Designing a minibinder for an endonuclease VII domain-containing protein

The target is an endonuclease VII domain-containing protein from Actinomycetes.

Target sequence: MTHHRAKRAATKAKSHARYVQNTYKLPPGMYPAILAAQGGRCYICQRASGRARMLAVDHDHSCCPGGESCGKCVRSLLCSPCNQLLGHLRDDVEALRRAVVVIRDKPAQAVINSLN

Starting binder sequence: SEEDIKKLEKEFKEGYSIGGAPSEDVINLLRSKRVEDIKSVNVVNYDGEVYVGILFKDGTMVARQVSNKDEDSEEKAEKLKKRIEELKQ

Here is the predicted structure of the unmutated complex.
Amino acid sequence: MTHHRAKRAATKAKSHARYVQNTYKLPPGMYPAILAAQGGRCYICQRASGRARMLAVDHDHSCCPGGESCGKCVRSLLCSPCNQLLGHLRDDVEALRRAVVVIRDKPAQAVINSLN
Amino acid sequence: SEEDIKKLEKEFKEGYSIGGAPSEDVINLLRSKRVEDIKSVNVVNYDGEVYVGILFKDGTMVARQVSNKDEDSEEKAEKLKKRIEELKQ
């Protein structure tokens, strides 16, 4: 079983590299290069390391609709929650700006204070 | 300085550029940068292969694989990281 565990680990790494190359058109070495440049963590949250679950390859869906990319529209590596966040907001930059206002300013407080 | 950027060009000429113009190579990307544009320098071990990466403040990136995945690759990568960080001072 020891040989099978070592072989399975190497096969998993090769399968991920093949999947990334086939799905996102990133040449060998590009995924780990991007990961290194991002500090080994999700670009957005800077917390998820991808050790338990590989970081997702995020791409511009206005360039390549669907789950595959041309390689030129890859934006970053993201953990699943951060990737889903962008999808939920439909990549709308103005929605993201409003989220900053929510967190920073608590806009409901102005209304709450005016009723007291 | 221009000399500091030339040191980065030498180190990263065989590396990767990410987020620049589609046809932009590592050297052209680096020539558009100043040391002050560096946001972070990082080391990653990916399945035994060690990489050093630079993230710039505008989101562009360069990276290279350190020589091989033998036992001294992480030490070499940490030394390169420290040299680059010293340029920021």

Every structure and outcome here is a computed prediction, and none has been tested by experiment.

Problem: Weaker or stronger than the starting design: the binder with I54M?

Solution: Stronger, by prediction. Position 54, on the binder's third strand, only grazes target A37 with either side chain. Elsewhere, binder M61 gains contact with target I34, while binder N42 loses its hydrogen bond to the backbone of target A37. These contacts do not clearly explain the gain. The variant becomes the incumbent, the best design so far and the base for further substitutions.

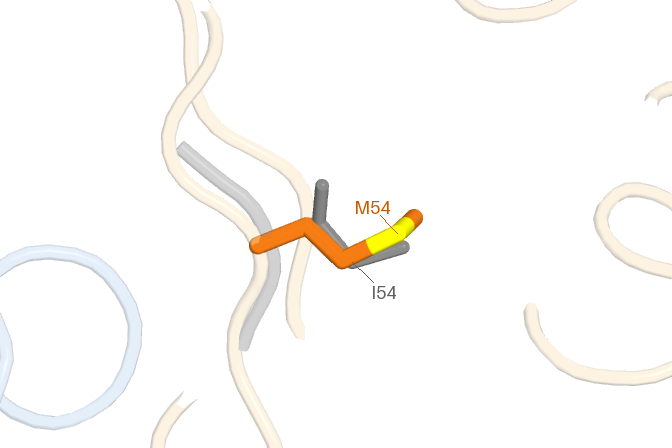
I54M, with no target residue near enough to draw; close-ups show the old side chain in gray, the new in orange and target residues in blue. Dashes in these pictures mark polar contacts in a single prediction; the text counts only contacts that most of the models share.

Problem: Give a verdict on N42L: tighter, looser, or same binding?

Solution: Much looser, as modelled, with no reliable placement on the target. Binder N42, on the second strand, lies against target loop residue G39. A small polar amide may suit the exposed backbone there better than a greasy leucine does. N42 stays.

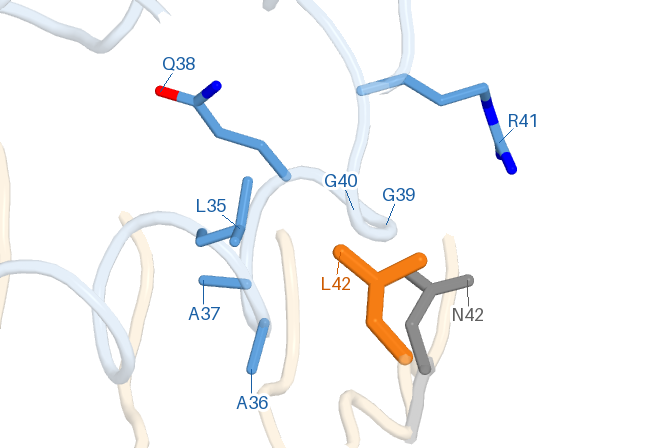
N42L overlaid on the incumbent's pose, beside target L35 through R41.

Problem: Would ordering V44I, Y46G, D47H and Y51L together give me a better binder than I have now?

Solution: No, a far worse binder is predicted, and its position on the target is uncertain. In the incumbent, V44 meets target L35 and A36, and D47 meets target A13. Binder Y46 hydrogen-bonds to target H16 and covers Y31 and P32, while binder Y51 covers target G29, P32 and A33. Removing both rings around that proline is a plausible cause, but no substitution is isolated. None is kept.

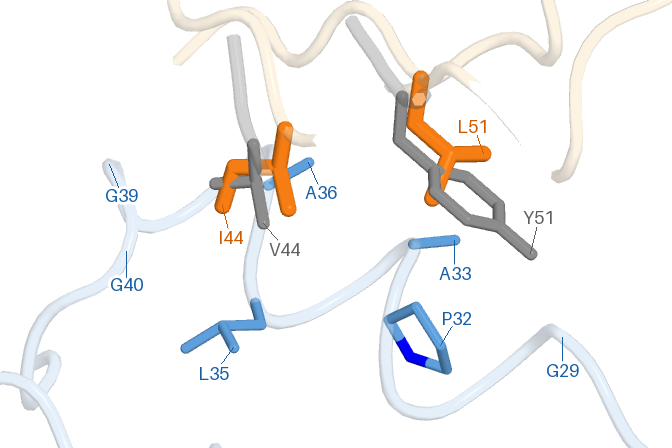
Y51L and V44I near target G29, P32, A33, L35 and A36.

Problem: Weaker or stronger: the binder with A63G?

Solution: Predicted to be stronger. Binder A63, on the fourth strand, rests against target A33, which glycine only brushes. In exchange, binder M61 reaches target Q38 and Y43, and the backbone of binder G59 hydrogen-bonds to that same Y43. Removing a methyl group may let the strand settle closer to the target. This variant is the new incumbent.

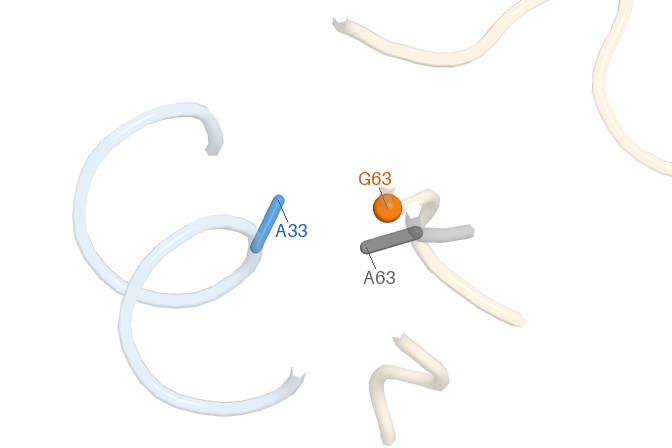
A63G opposite target A33.

Problem: What is the verdict on G53V: tighter, looser, or same binding?

Solution: Far looser in the prediction, which finds no convincing arrangement of the pair. Binder G53, on the third strand, sits just within reach of target A36 and A37. A branched valine probably has no room between the sheet and the target helix. The glycine remains.

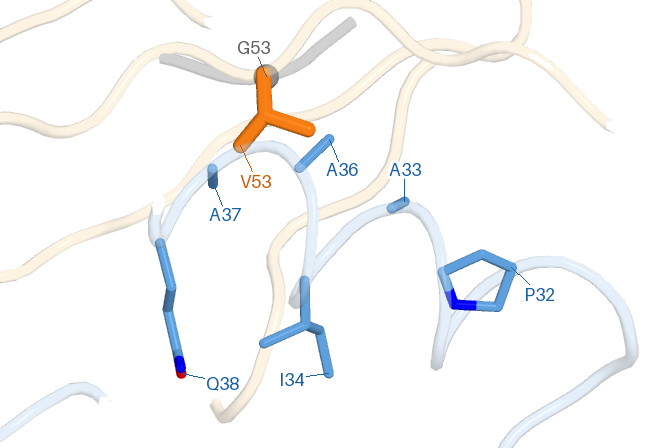
G53V overlaid on the incumbent's pose, facing target A33, A36 and A37.

Problem: Would combining Y16R, I18L, Y51R and V62I give me a better binder?

Solution: No, a much worse one is expected, and the complex cannot be modelled with confidence. The incumbent's Y16 hydrogen-bonds to the backbone of target P28 and covers G29, M30 and A33, a stretch that binder Y51 also uses. Binder I18 contacts target I34 and R75, and binder V62 skims target A37. Charged arginines seem poor replacements for rings on this largely nonpolar surface, though the blame cannot be divided. The incumbent holds.

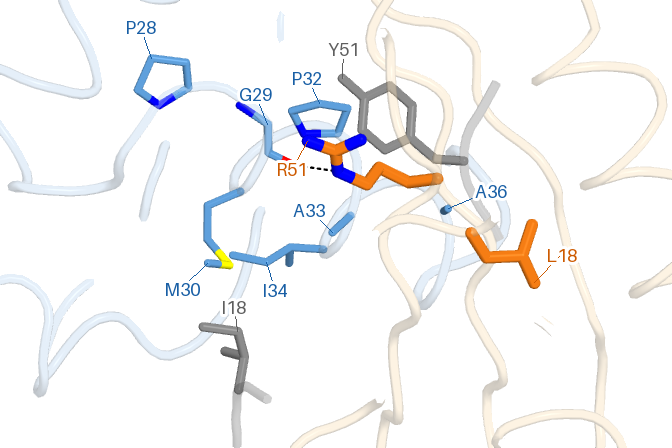
Y51R and I18L near target G29, M30, P32, A33 and I34.

Problem: Weaker or stronger: the binder with I18M, E36S, D47Y and R64K?

Solution: Stronger, as computed. On the binder's first strand, M18 keeps target I34 and R75 and adds V74. In a binder loop, Y47 extends the aspartate's contact with target A13 to A9 and M54, a nonpolar patch that should suit a ring. Binder position 36 still has no lasting target contact, position 64 still only skims target A33, and binder G59 loses its hydrogen bond. No substitution can take sole credit, and all four enter the incumbent.

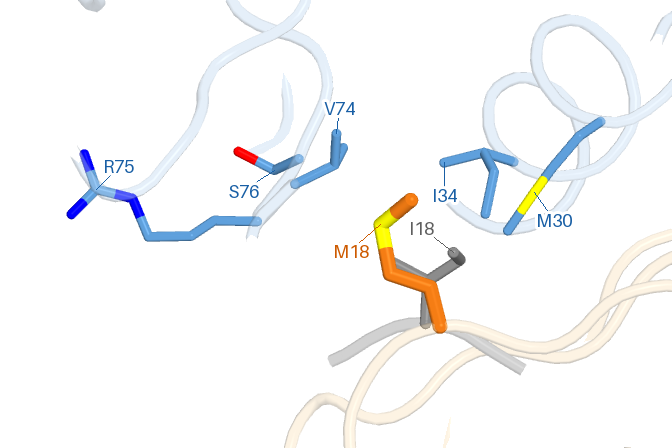
I18M among target M30, I34, V74, R75 and S76.

Problem: Give a verdict on Y16F, Y46V, Y47W and G59V: tighter, looser, or same binding?

Solution: Looser, by prediction, and the binder shifts. Lacking the hydroxyl, binder F16 loses the hydrogen bond to target P28 and retains only A33. Binder V46 gives up target L35, and binder V59 loses a faint contact with target Y43. Binder W47 trades target A9 for K12 and H16, while binder M18 leaves target I34 and V74. New contacts, including a hydrogen bond from binder N42 to the backbone of target A36, apparently do not compensate. The variant is dropped.

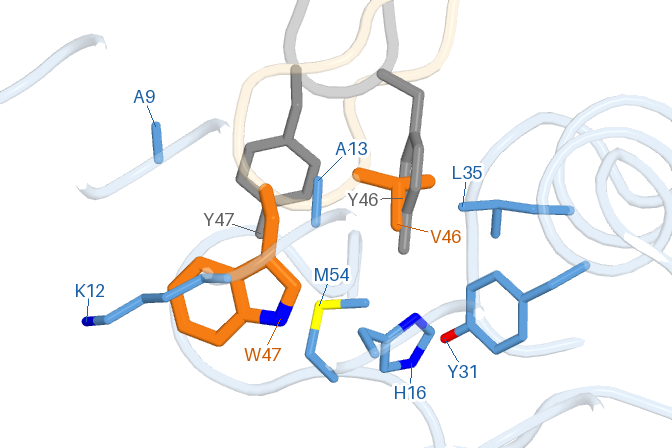
Y46V and Y47W near target A9, K12, A13, H16, Y31, L35 and M54.

Problem: Would ordering M18I give me a better binder than I have now?

Solution: No, a roughly equivalent binder is predicted. Isoleucine keeps target I34 and V74 and exchanges R75 for M30, while binder L55 gains target Y43. Either hydrophobic residue seems to serve. This suggests that the earlier joint gain came from something other than I18M, perhaps D47Y. The incumbent keeps M18.

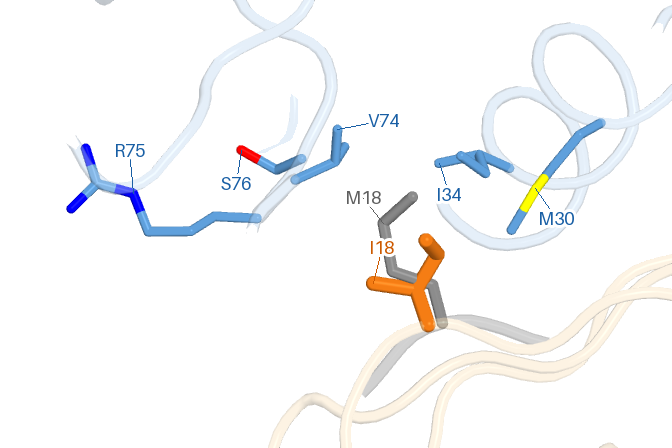
M18I beside target M30, I34, V74, R75 and S76.

Problem: Weaker or stronger: the binder with K6E, M18I, G20D and Y47D?

Solution: Predicted to be much weaker. Binder positions 6, in a helix, and 20, in a loop, make no lasting target contact before or after. Binder D47 keeps target A13 and adds A10 but loses A9 and M54. Binder I18 disengages, and binder Y16 loses its hydrogen bond along with target P27 and G29. Since M18I alone is neutral, the other substitutions or their combination are probably responsible. Nothing carries forward.

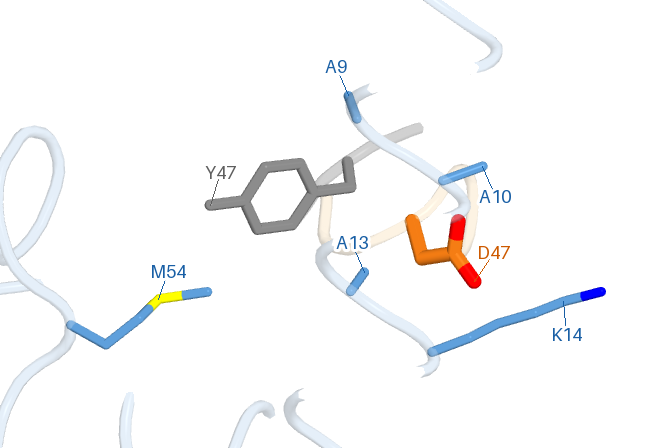
Y47D near target A9, A10, A13, K14 and M54.

Problem: Your verdict on Y46D: tighter, looser, or same binding?

Solution: Looser, as modelled. Binder Y46, on the second strand, spans target Y31, P32 and L35, whereas aspartate reaches only P32. Its neighbor, binder Y47, also loses target M54. A short, charged side chain probably leaves this hydrophobic patch poorly covered. Y46 is retained.

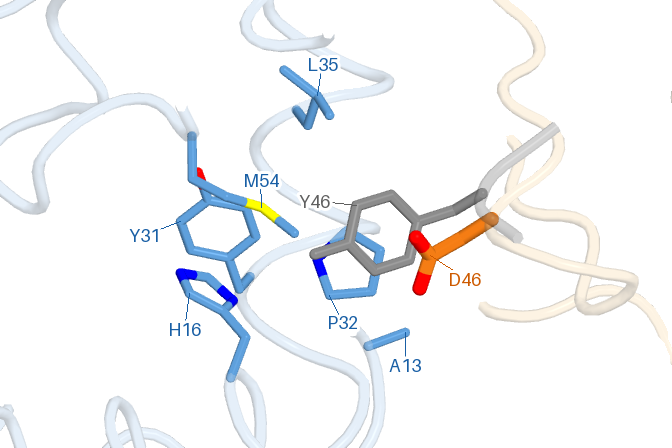
Y46D near target H16, Y31, P32, L35 and M54.

Problem: Would I get a better binder by ordering Y16K, M18F, Y47H and Y51D?

Solution: No, a far worse one is expected, with no dependable binding position. Charges replace the binder's Y16 and Y51, which together cover target P27 through A33. The contacts of binder M18 with target I34 and of binder Y47 with target M54 are also at stake. Burying those charges is likely costly, but the individual effects are unknown. The incumbent stands.

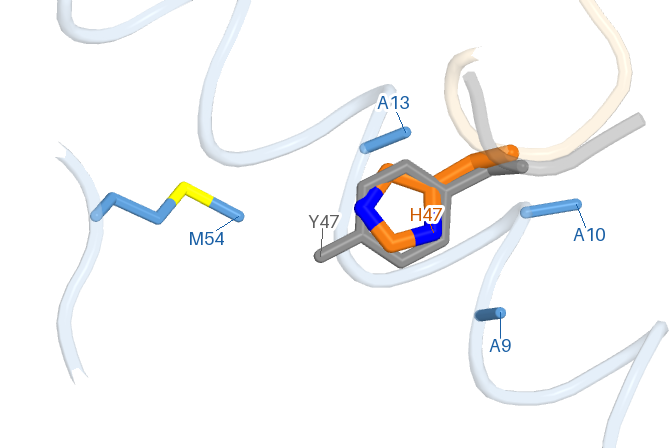
Y47H beside target A9, A10, A13 and M54.

Problem: Weaker or stronger: the binder with Y16P, V44L, Y47L and K64R?

Solution: Weaker, in the prediction. Binder P16 has none of the tyrosine's contacts, and proline generally fits strands poorly. Binder L47 holds only target A13, and binder M18 slips off target I34 and V74. Positions 44 and 64 keep their partners. Binder N42 and G59 gain hydrogen bonds, but the lost nonpolar contact seems to matter more. The variant is set aside.

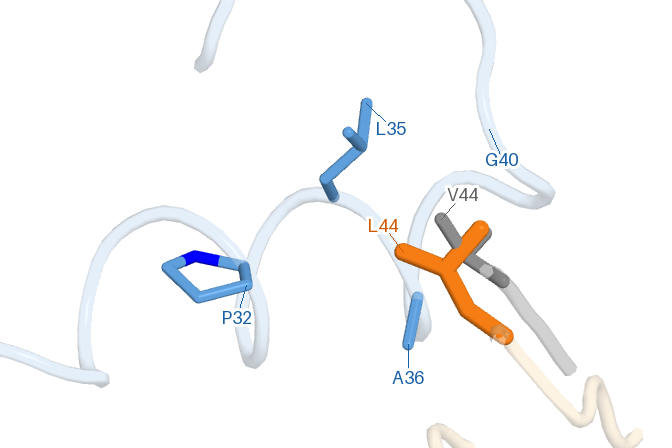
V44L near target P32, L35, A36 and G40.

Problem: Give a verdict on Y16F, L55V, V62S and G63D: tighter, looser, or same binding?

Solution: Much looser, as computed, with the binder displaced. Binder F16, S62 and D63 have no lasting target contact, though V55 presses on target A37. Binder Y46 moves off target L35 toward A13, H16 and A17. An aspartate facing target A33, where even alanine fares worse than glycine, could force the move, although it is not tested alone. The incumbent is unchanged.

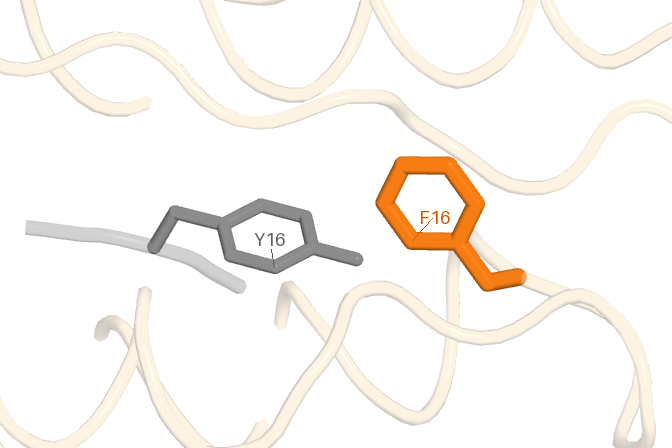
Y16F with the old binder overlaid on the new pose and no target residue near enough to draw.

Problem: Would ordering M18L, V44L, Y51M and L55Y give me a better binder than I have now?

Solution: No, a much worse binder is predicted, and no trustworthy complex emerges. Binder M18 and V44, which meet target I34 and L35 respectively, both stay hydrophobic. Binder Y51 loses its ring over target P32, and a bulky tyrosine replaces binder L55 near target A37 and Y43. Shape may therefore matter as much as greasiness, though the cause is unresolved. None is adopted.

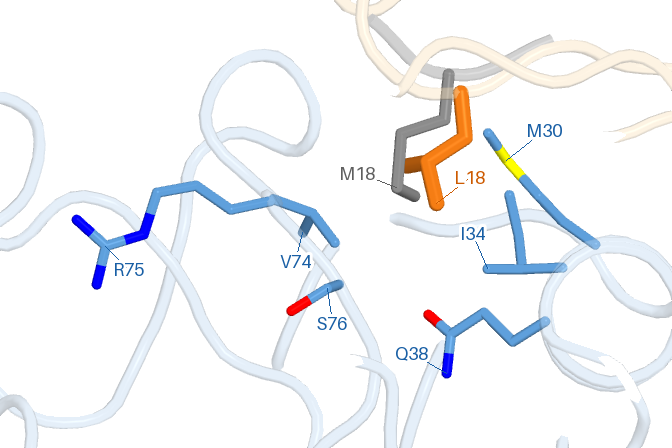
M18L overlaid on the incumbent's pose, near target M30, I34, V74 and R75.

Problem: Weaker or stronger: the binder with Y46H?

Solution: Neither, by prediction. Histidine keeps target Y31 and P32, although both it and binder V44 lose target L35. Given the poorer result with aspartate, a flat, largely uncharged ring may be what this position needs. The incumbent keeps Y46.

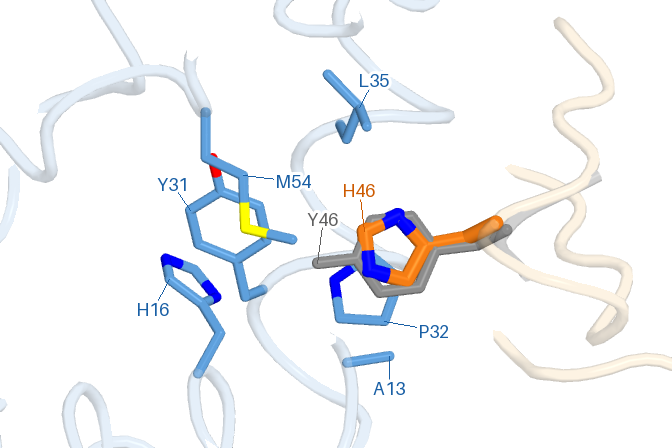
Y46H near target H16, Y31, P32, L35 and M54.

The best design overall carries I18M, E36S, D47Y, I54M, A63G and R64K. It is predicted to bind far better than the starting design, through a confidently modelled interface.

Final binder sequence: SEEDIKKLEKEFKEGYSMGGAPSEDVINLLRSKRVSDIKSVNVVNYYGEVYVGMLFKDGTMVGKQVSNKDEDSEEKAEKLKKRIEELKQ

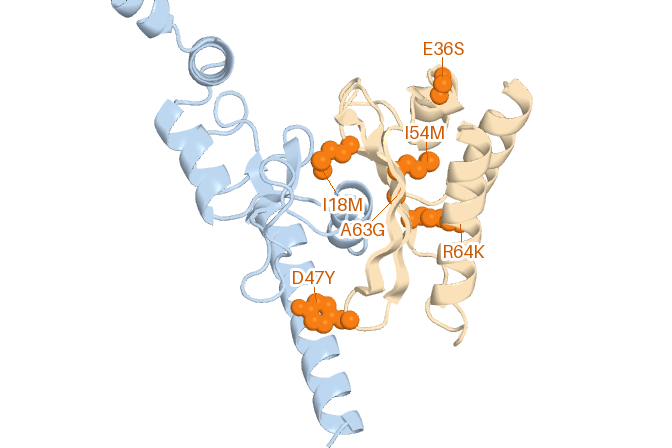
The final complex, with the target pale blue, the binder pale orange and side chains that differ from the start as orange spheres.

For this target, the predictions favor a sheet lying close against the helix from M30 to Q38, ringed by aromatic residues. On the binder, they favor tyrosine at 16 for the backbone of target P28, at 47 for target A9, A13 and M54, and at 51 for target P32 and A33, although these positions were only changed in groups. Position 46 takes tyrosine or histidine over target Y31 and P32, and position 18 takes methionine or isoleucine against target I34 and V74. Binder V44 and M61 supply further hydrophobic contact along the helix, and methionine is preferred to isoleucine at binder position 54.

The predictions also favor glycine at binder positions 53 and 63, opposite the target's alanines, and asparagine at 42 beside target G39. They argue against bulk at those glycines, leucine at 42, and charged residues in place of the interface tyrosines.